The target is the heme-degrading monooxygenase HmoA, from Pseudomonadota.

Target sequence: MIATIWRFRVRPEMATEFARAYGPRGDWVHLFERAPGYAGTELLKLHGEPATWLTIDRWQSEAHYAHAKASLADEYAALDRRCEAYTYDETWLGLHTVID

Starting minibinder: MSKFEMFLRELREALRELEATEEPTEESLSEALSRIRRIHRRYAIPLGLADAYFAARDAQSVVFMDLSDEEKKEYIIEFLESAIEEVEEAARQ

Every structure here is predicted, and every statement about binding is inferred from those structures rather than measured.

## Asparagine at 53

We begin with asparagine in place of Tyr53, on the binder's third helix. The tyrosine rests against the target's Tyr76 and Ala77 and hydrogen-bonds to its Asp80.

Predicted affinity decreases. The mutant cannot be placed reliably, but asparagine is probably too short to do the tyrosine's work.

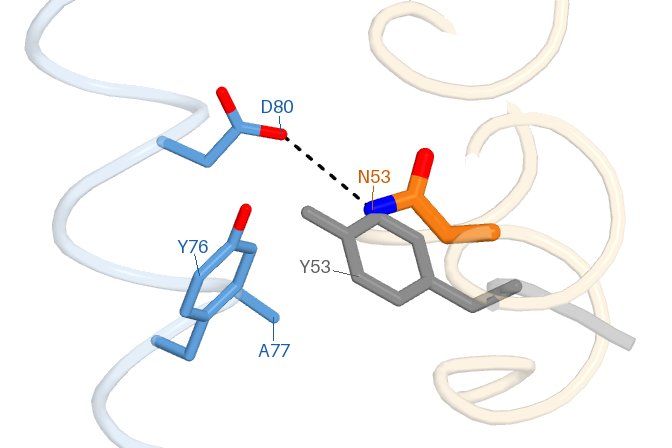
Asparagine (orange) in place of Tyr53 (gray), with target residues Tyr76, Ala77 and Asp80 in blue. Each close-up shows one of several predicted models, with close polar atoms joined by dashes; the text goes by what most predictions agree on, which may be fewer bonds.

## Tyrosine at 41

Next comes tyrosine in place of Arg41, on the binder's second helix. The arginine lies along the target's Asp80, Arg81 and Glu84, forming salt bridges with Asp80, Glu84 and Glu90.

Computed binding goes down. The pose is uncertain, though removing a positive charge from this acidic patch is a likely cause.

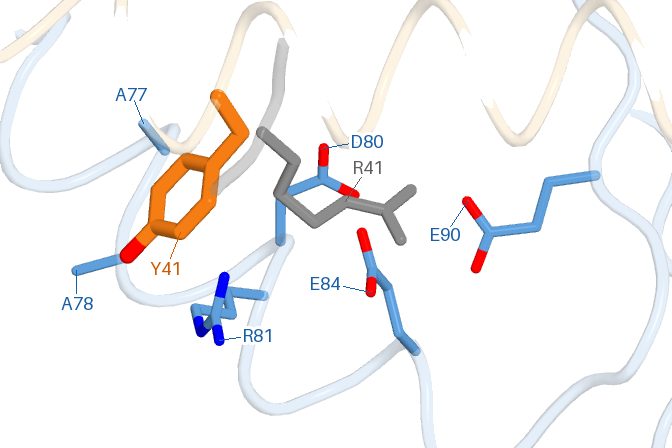
Tyrosine in place of Arg41, with the target's Asp80, Arg81, Glu84 and Glu90.

## Phenylalanine at 60

Now consider phenylalanine in place of Gln60, a third-helix residue that touches the target's Trp92 and hydrogen-bonds to its Glu90 backbone.

Predicted affinity hardly changes, so we keep the starting design. The ring meets the target's Thr91 and Trp92, but the backbone bond disappears, as does the hydrogen bond from binder Ser34 to target Asp89. Gains and losses may cancel.

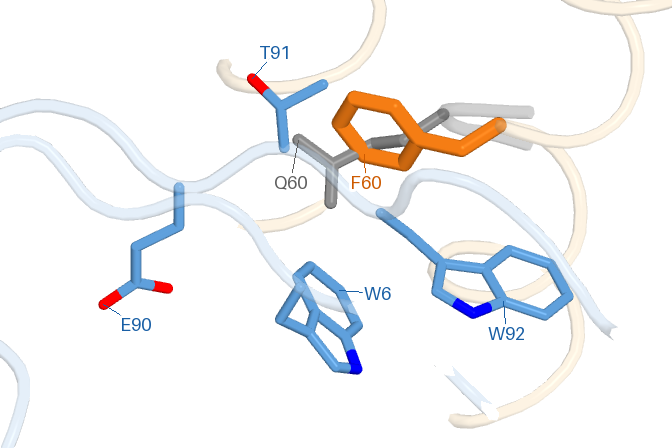
Phenylalanine in place of Gln60, with the target's Trp6, Glu90, Thr91 and Trp92.

## Tryptophan at 53

This mutant has tryptophan in place of Tyr53, the binder's contact with target Tyr76, Ala77 and Asp80.

Computed binding falls, and no dependable pose emerges. Tryptophan is aromatic too, but larger and without a hydroxyl, which suggests that a ring alone is not enough.

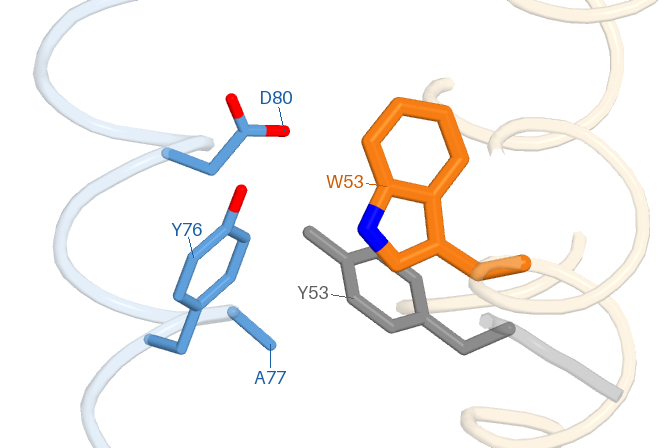
Tryptophan in place of Tyr53, with the target's Tyr76, Ala77 and Asp80.

## Arginine at 78

On the binder's fourth helix, arginine in place of Glu78 reverses the charge of a residue with no consistent target contact.

Predicted affinity stays about level, and the substitution is not kept. The mutant's pose is uncertain, but the result fits a position outside the interface.

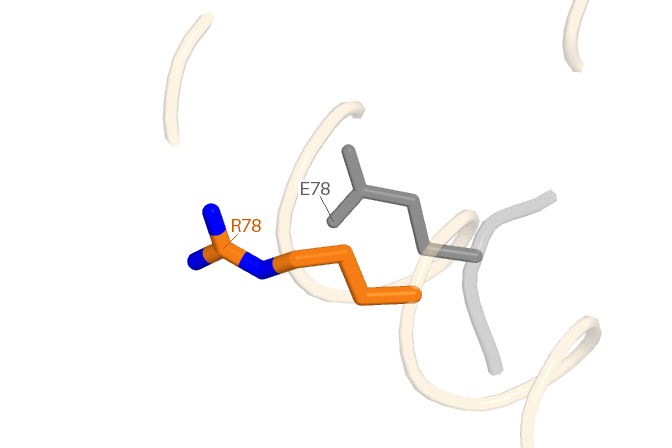
Arginine in place of Glu78, with no target residue near enough to draw.

## Glutamate at 42

Glutamate in place of Arg42 reverses a charge on the binder's second helix. This arginine has no lasting contact with the target.

Predicted affinity increases greatly, making this the best design so far. Glu42 forms a salt bridge with the target's Arg81, so attraction probably replaces an unfavorable pairing of positive charges. Elsewhere, binder Glu26 pairs with target Arg7, and binder Arg41 gains contact with target Ala77 while sitting close to the like-charged Arg81. Some contacts vanish, including that of binder Arg37 with target Trp6.

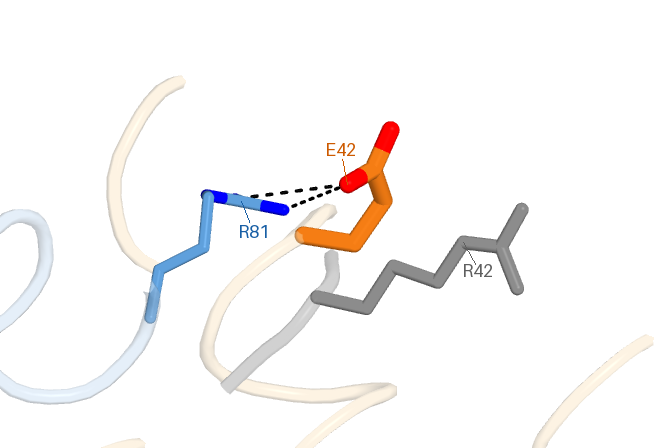
Glutamate in place of Arg42, with the target's Arg81.

## Phenylalanine at 37

With Glu42 carried forward, we come to phenylalanine in place of Arg37. This second-helix arginine forms salt bridges with the target's Asp80 and Glu90.

Computed binding goes down sharply. The ring reaches the target's Trp6 and binder Arg41 rearranges its contacts, while binder Glu26 and Ser30 let go of target Arg7 and Asp89, respectively. A hydrophobic contact apparently cannot repay the lost charge pairing.

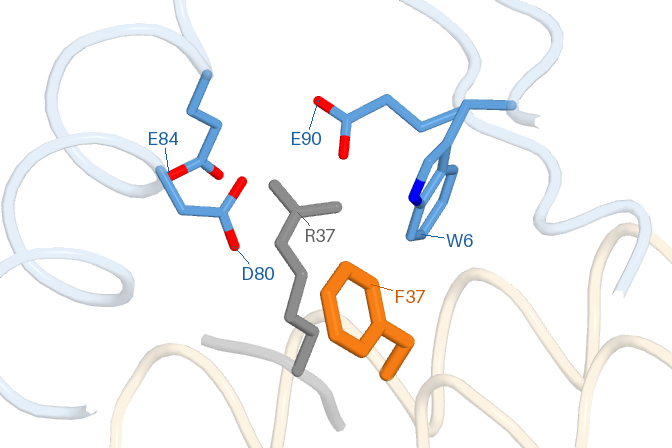
Phenylalanine in place of Arg37, with the target's Trp6, Asp80, Glu84 and Glu90.

## Arginine at 26

On the same binder helix, take arginine in place of Glu26, the salt-bridge partner of the target's Arg7.

The result is a large decrease in predicted affinity. Arg26 pairs with the target's Asp89, but it also sits near that chain's Arg7 and Arg9. Repulsion probably outweighs the new bridge.

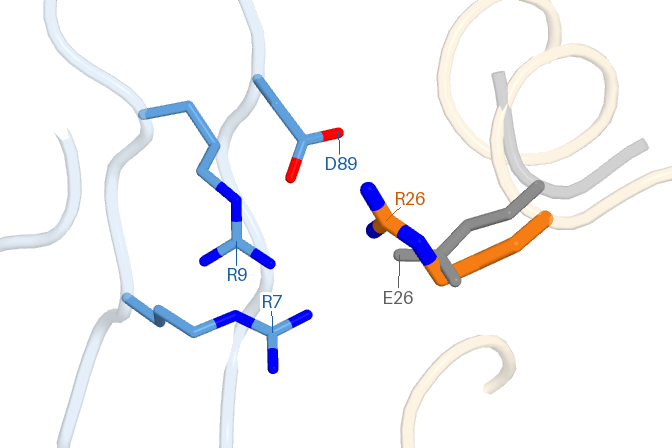
Arginine in place of Glu26, with the target's Arg7, Arg9 and Asp89.

## Arginine at 53

What about arginine in place of Tyr53? The binder's tyrosine still leans on target Tyr76 and Ala77 and bonds to Asp80.

Computed binding drops steeply, with no trustworthy pose to inspect. Arginine could in principle pair with the aspartate, but it presumably cannot reproduce the ring's fit against the target helix.

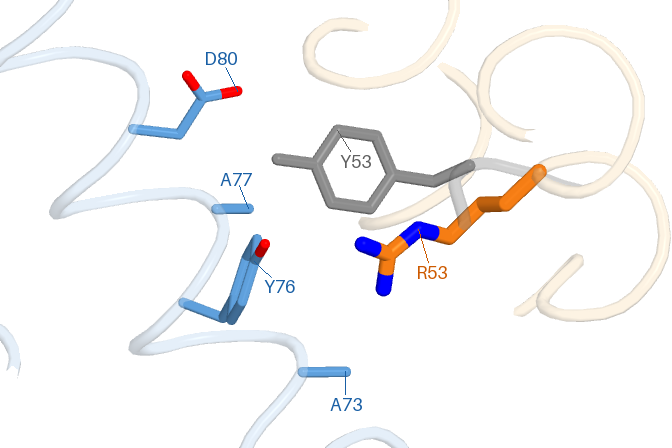
Arginine in place of Tyr53, laid onto the earlier design's pose, with the target's Ala73, Tyr76, Ala77 and Asp80.

## Histidine at 60

Here we have histidine in place of Gln60. In the best design so far, the glutamine touches the target's Trp6 and hydrogen-bonds to its Glu90 backbone.

Predicted affinity decreases. Yet histidine keeps both interactions and also presses against Glu90, while binder Arg57 gains contact with target Tyr76. The contacts do not explain this result.

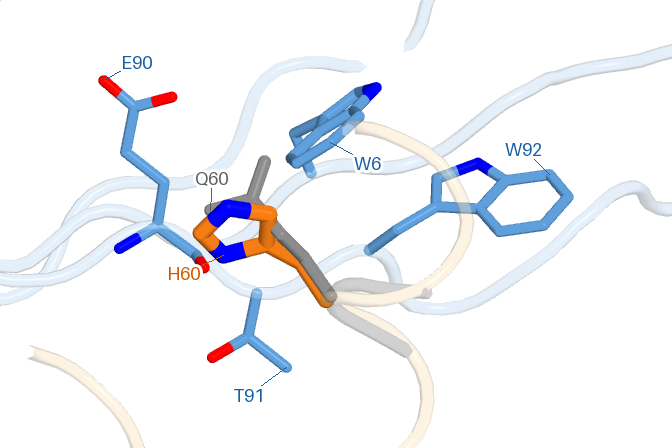
Histidine in place of Gln60, with the target's Trp6, Glu90, Thr91 and Trp92.

## Tryptophan at 42

The next substitution is tryptophan in place of Glu42, the binder residue paired with the target's Arg81.

Computed binding goes down a long way. We have no reliable structure, but a bulky, neutral ring cannot form that salt bridge, which supports the idea that negative charge matters here.

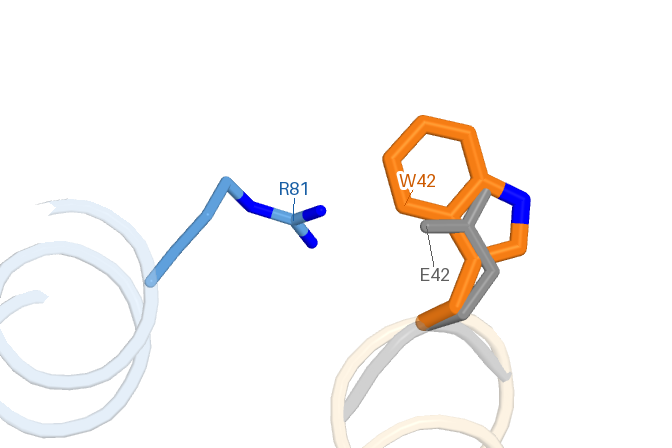
Tryptophan in place of Glu42, laid onto the earlier design's pose, with the target's Arg81.

## Isoleucine at 53

Isoleucine in place of Tyr53 puts a branched hydrocarbon where the binder meets target Tyr76, Ala77 and Asp80.

Predicted affinity decreases greatly, and the pose is unresolved. Alongside asparagine, tryptophan and arginine, this suggests that the site favors tyrosine's particular combination of flat ring and hydroxyl.

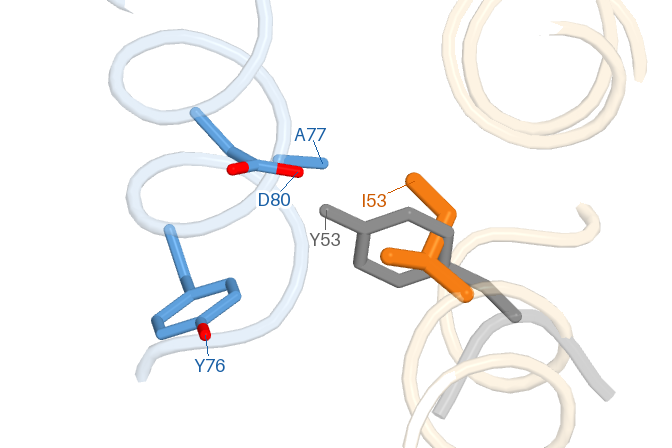
Isoleucine in place of Tyr53, with the target's Tyr76, Ala77 and Asp80.

## Serine at 60

Serine in place of Gln60 shortens the binder side chain that reaches the target's Trp6 and Glu90 backbone.

Computed binding goes up, and this mutant becomes the best design so far. Serine hydrogen-bonds to the backbone of target Trp92, while binder Arg57 gains packing and a hydrogen bond with target Tyr76. Those Arg57 contacts also appear with histidine, so the likelier explanation is that a small polar group fits well against the target's strand.

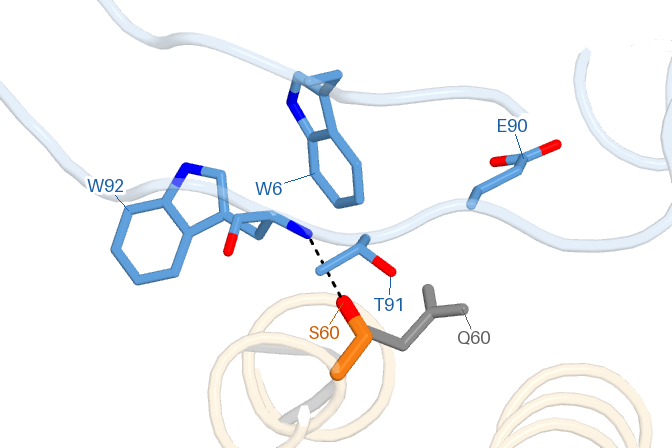
Serine in place of Gln60, with the target's Trp6, Glu90, Thr91 and Trp92.

## Tyrosine at 37

On the binder carrying Glu42 and Ser60, we turn to tyrosine in place of Arg37, which bridges to the target's Asp80 and Glu90.

Predicted affinity falls sharply. Tyrosine only grazes Asp80. Binder Arg38 picks up a salt bridge with target Glu84, but binder Glu26 loses its bridge to target Arg7. As with phenylalanine, the missing positive charge is the probable cause.

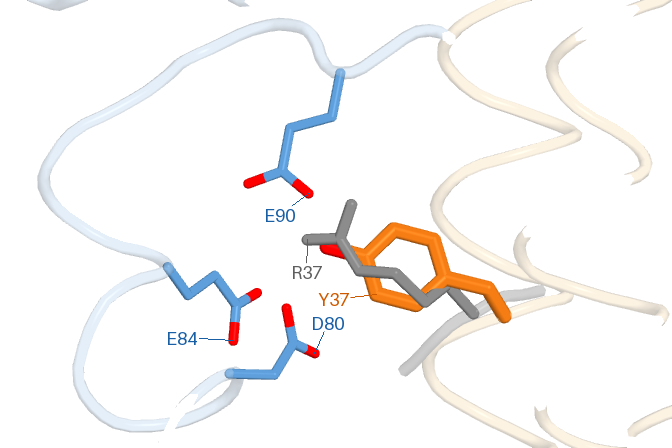
Tyrosine in place of Arg37, with the target's Asp80, Glu84 and Glu90.

## Alanine at 64

On the binder's third helix, alanine in place of Phe64 removes a ring that lies against the target's Leu93.

Predicted affinity increases, so Ala64 joins the best design so far. Alanine only brushes the target's Thr91 and Leu93, and the bridge from binder Glu26 to target Arg7 is lost. These contacts do not account for the gain, though the ring may have crowded the strand.

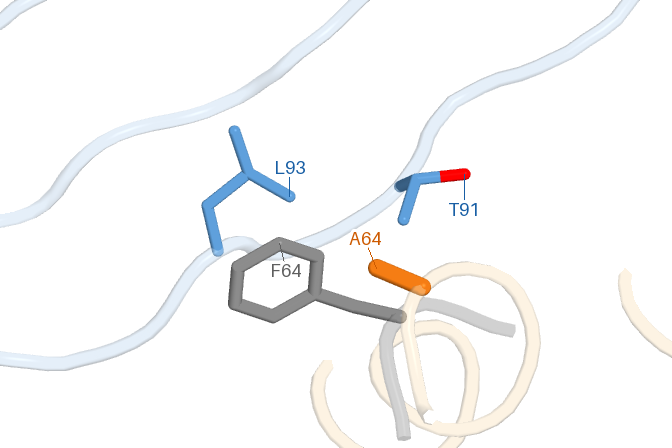
Alanine in place of Phe64, with the target's Thr91 and Leu93.

## Leucine at 60

Now take leucine in place of Ser60. At this point, the binder's serine hydrogen-bonds to the target backbone at both Glu90 and Trp92.

Computed binding goes down steeply. Leucine touches target Trp6, and binder Arg38 and Val63 gain contacts with target Glu84 and Thr91, respectively, but the backbone bonds are gone. Their loss is a likely cause. Phenylalanine's neutral result came against glutamine in a different background, where its contact with Trp92 may have compensated.

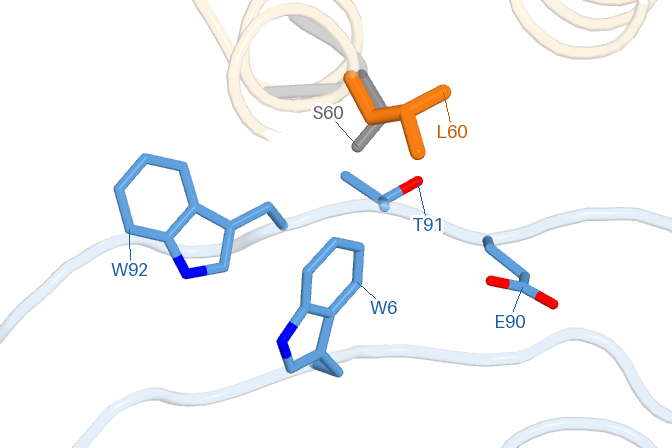
Leucine in place of Ser60, with the target's Trp6, Glu90, Thr91 and Trp92.

## What the predictions favor

The best design overall has glutamate in place of Arg42, serine in place of Gln60 and alanine in place of Phe64. Its predicted affinity is far above that of the start, and its interface is modelled with confidence.

Final sequence: MSKFEMFLRELREALRELEATEEPTEESLSEALSRIRRIHREYAIPLGLADAYFAARDASSVVAMDLSDEEKKEYIIEFLESAIEEVEEAARQ

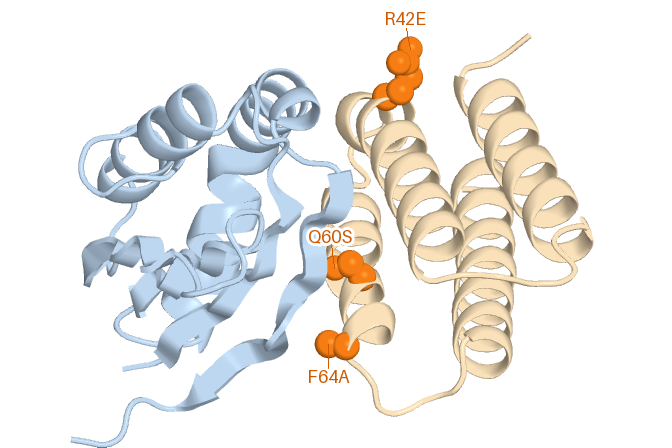
The whole final complex, with the target in pale blue, the binder in pale orange and the side chains that differ from the start as orange spheres.

So what does HmoA want from a binder? Along the second helix, the predictions favor matched charges. Arginines at 37 and 41 face the acidic patch around target Asp80, and the aromatic replacements tried there lower computed binding. Glutamate is favored over arginine at 26, near target Arg7 and Arg9, and over arginine or tryptophan at 42, near target Arg81. Neither glutamate holds a steady salt bridge in the final model, so avoiding repulsion may be part of their value.

Against the target's helix, the predictions favor Tyr53 over every replacement tried. Binder Ile45, Phe54 and Arg57 also sit on this surface, although no mutant tests them.

Beside the target's strand, from Glu90 to Leu93, the predictions favor small side chains: alanine at 64, and at 60 a serine that can hydrogen-bond to the backbone. Avoid adding bulk there, since none of the larger residues tried improves computed binding.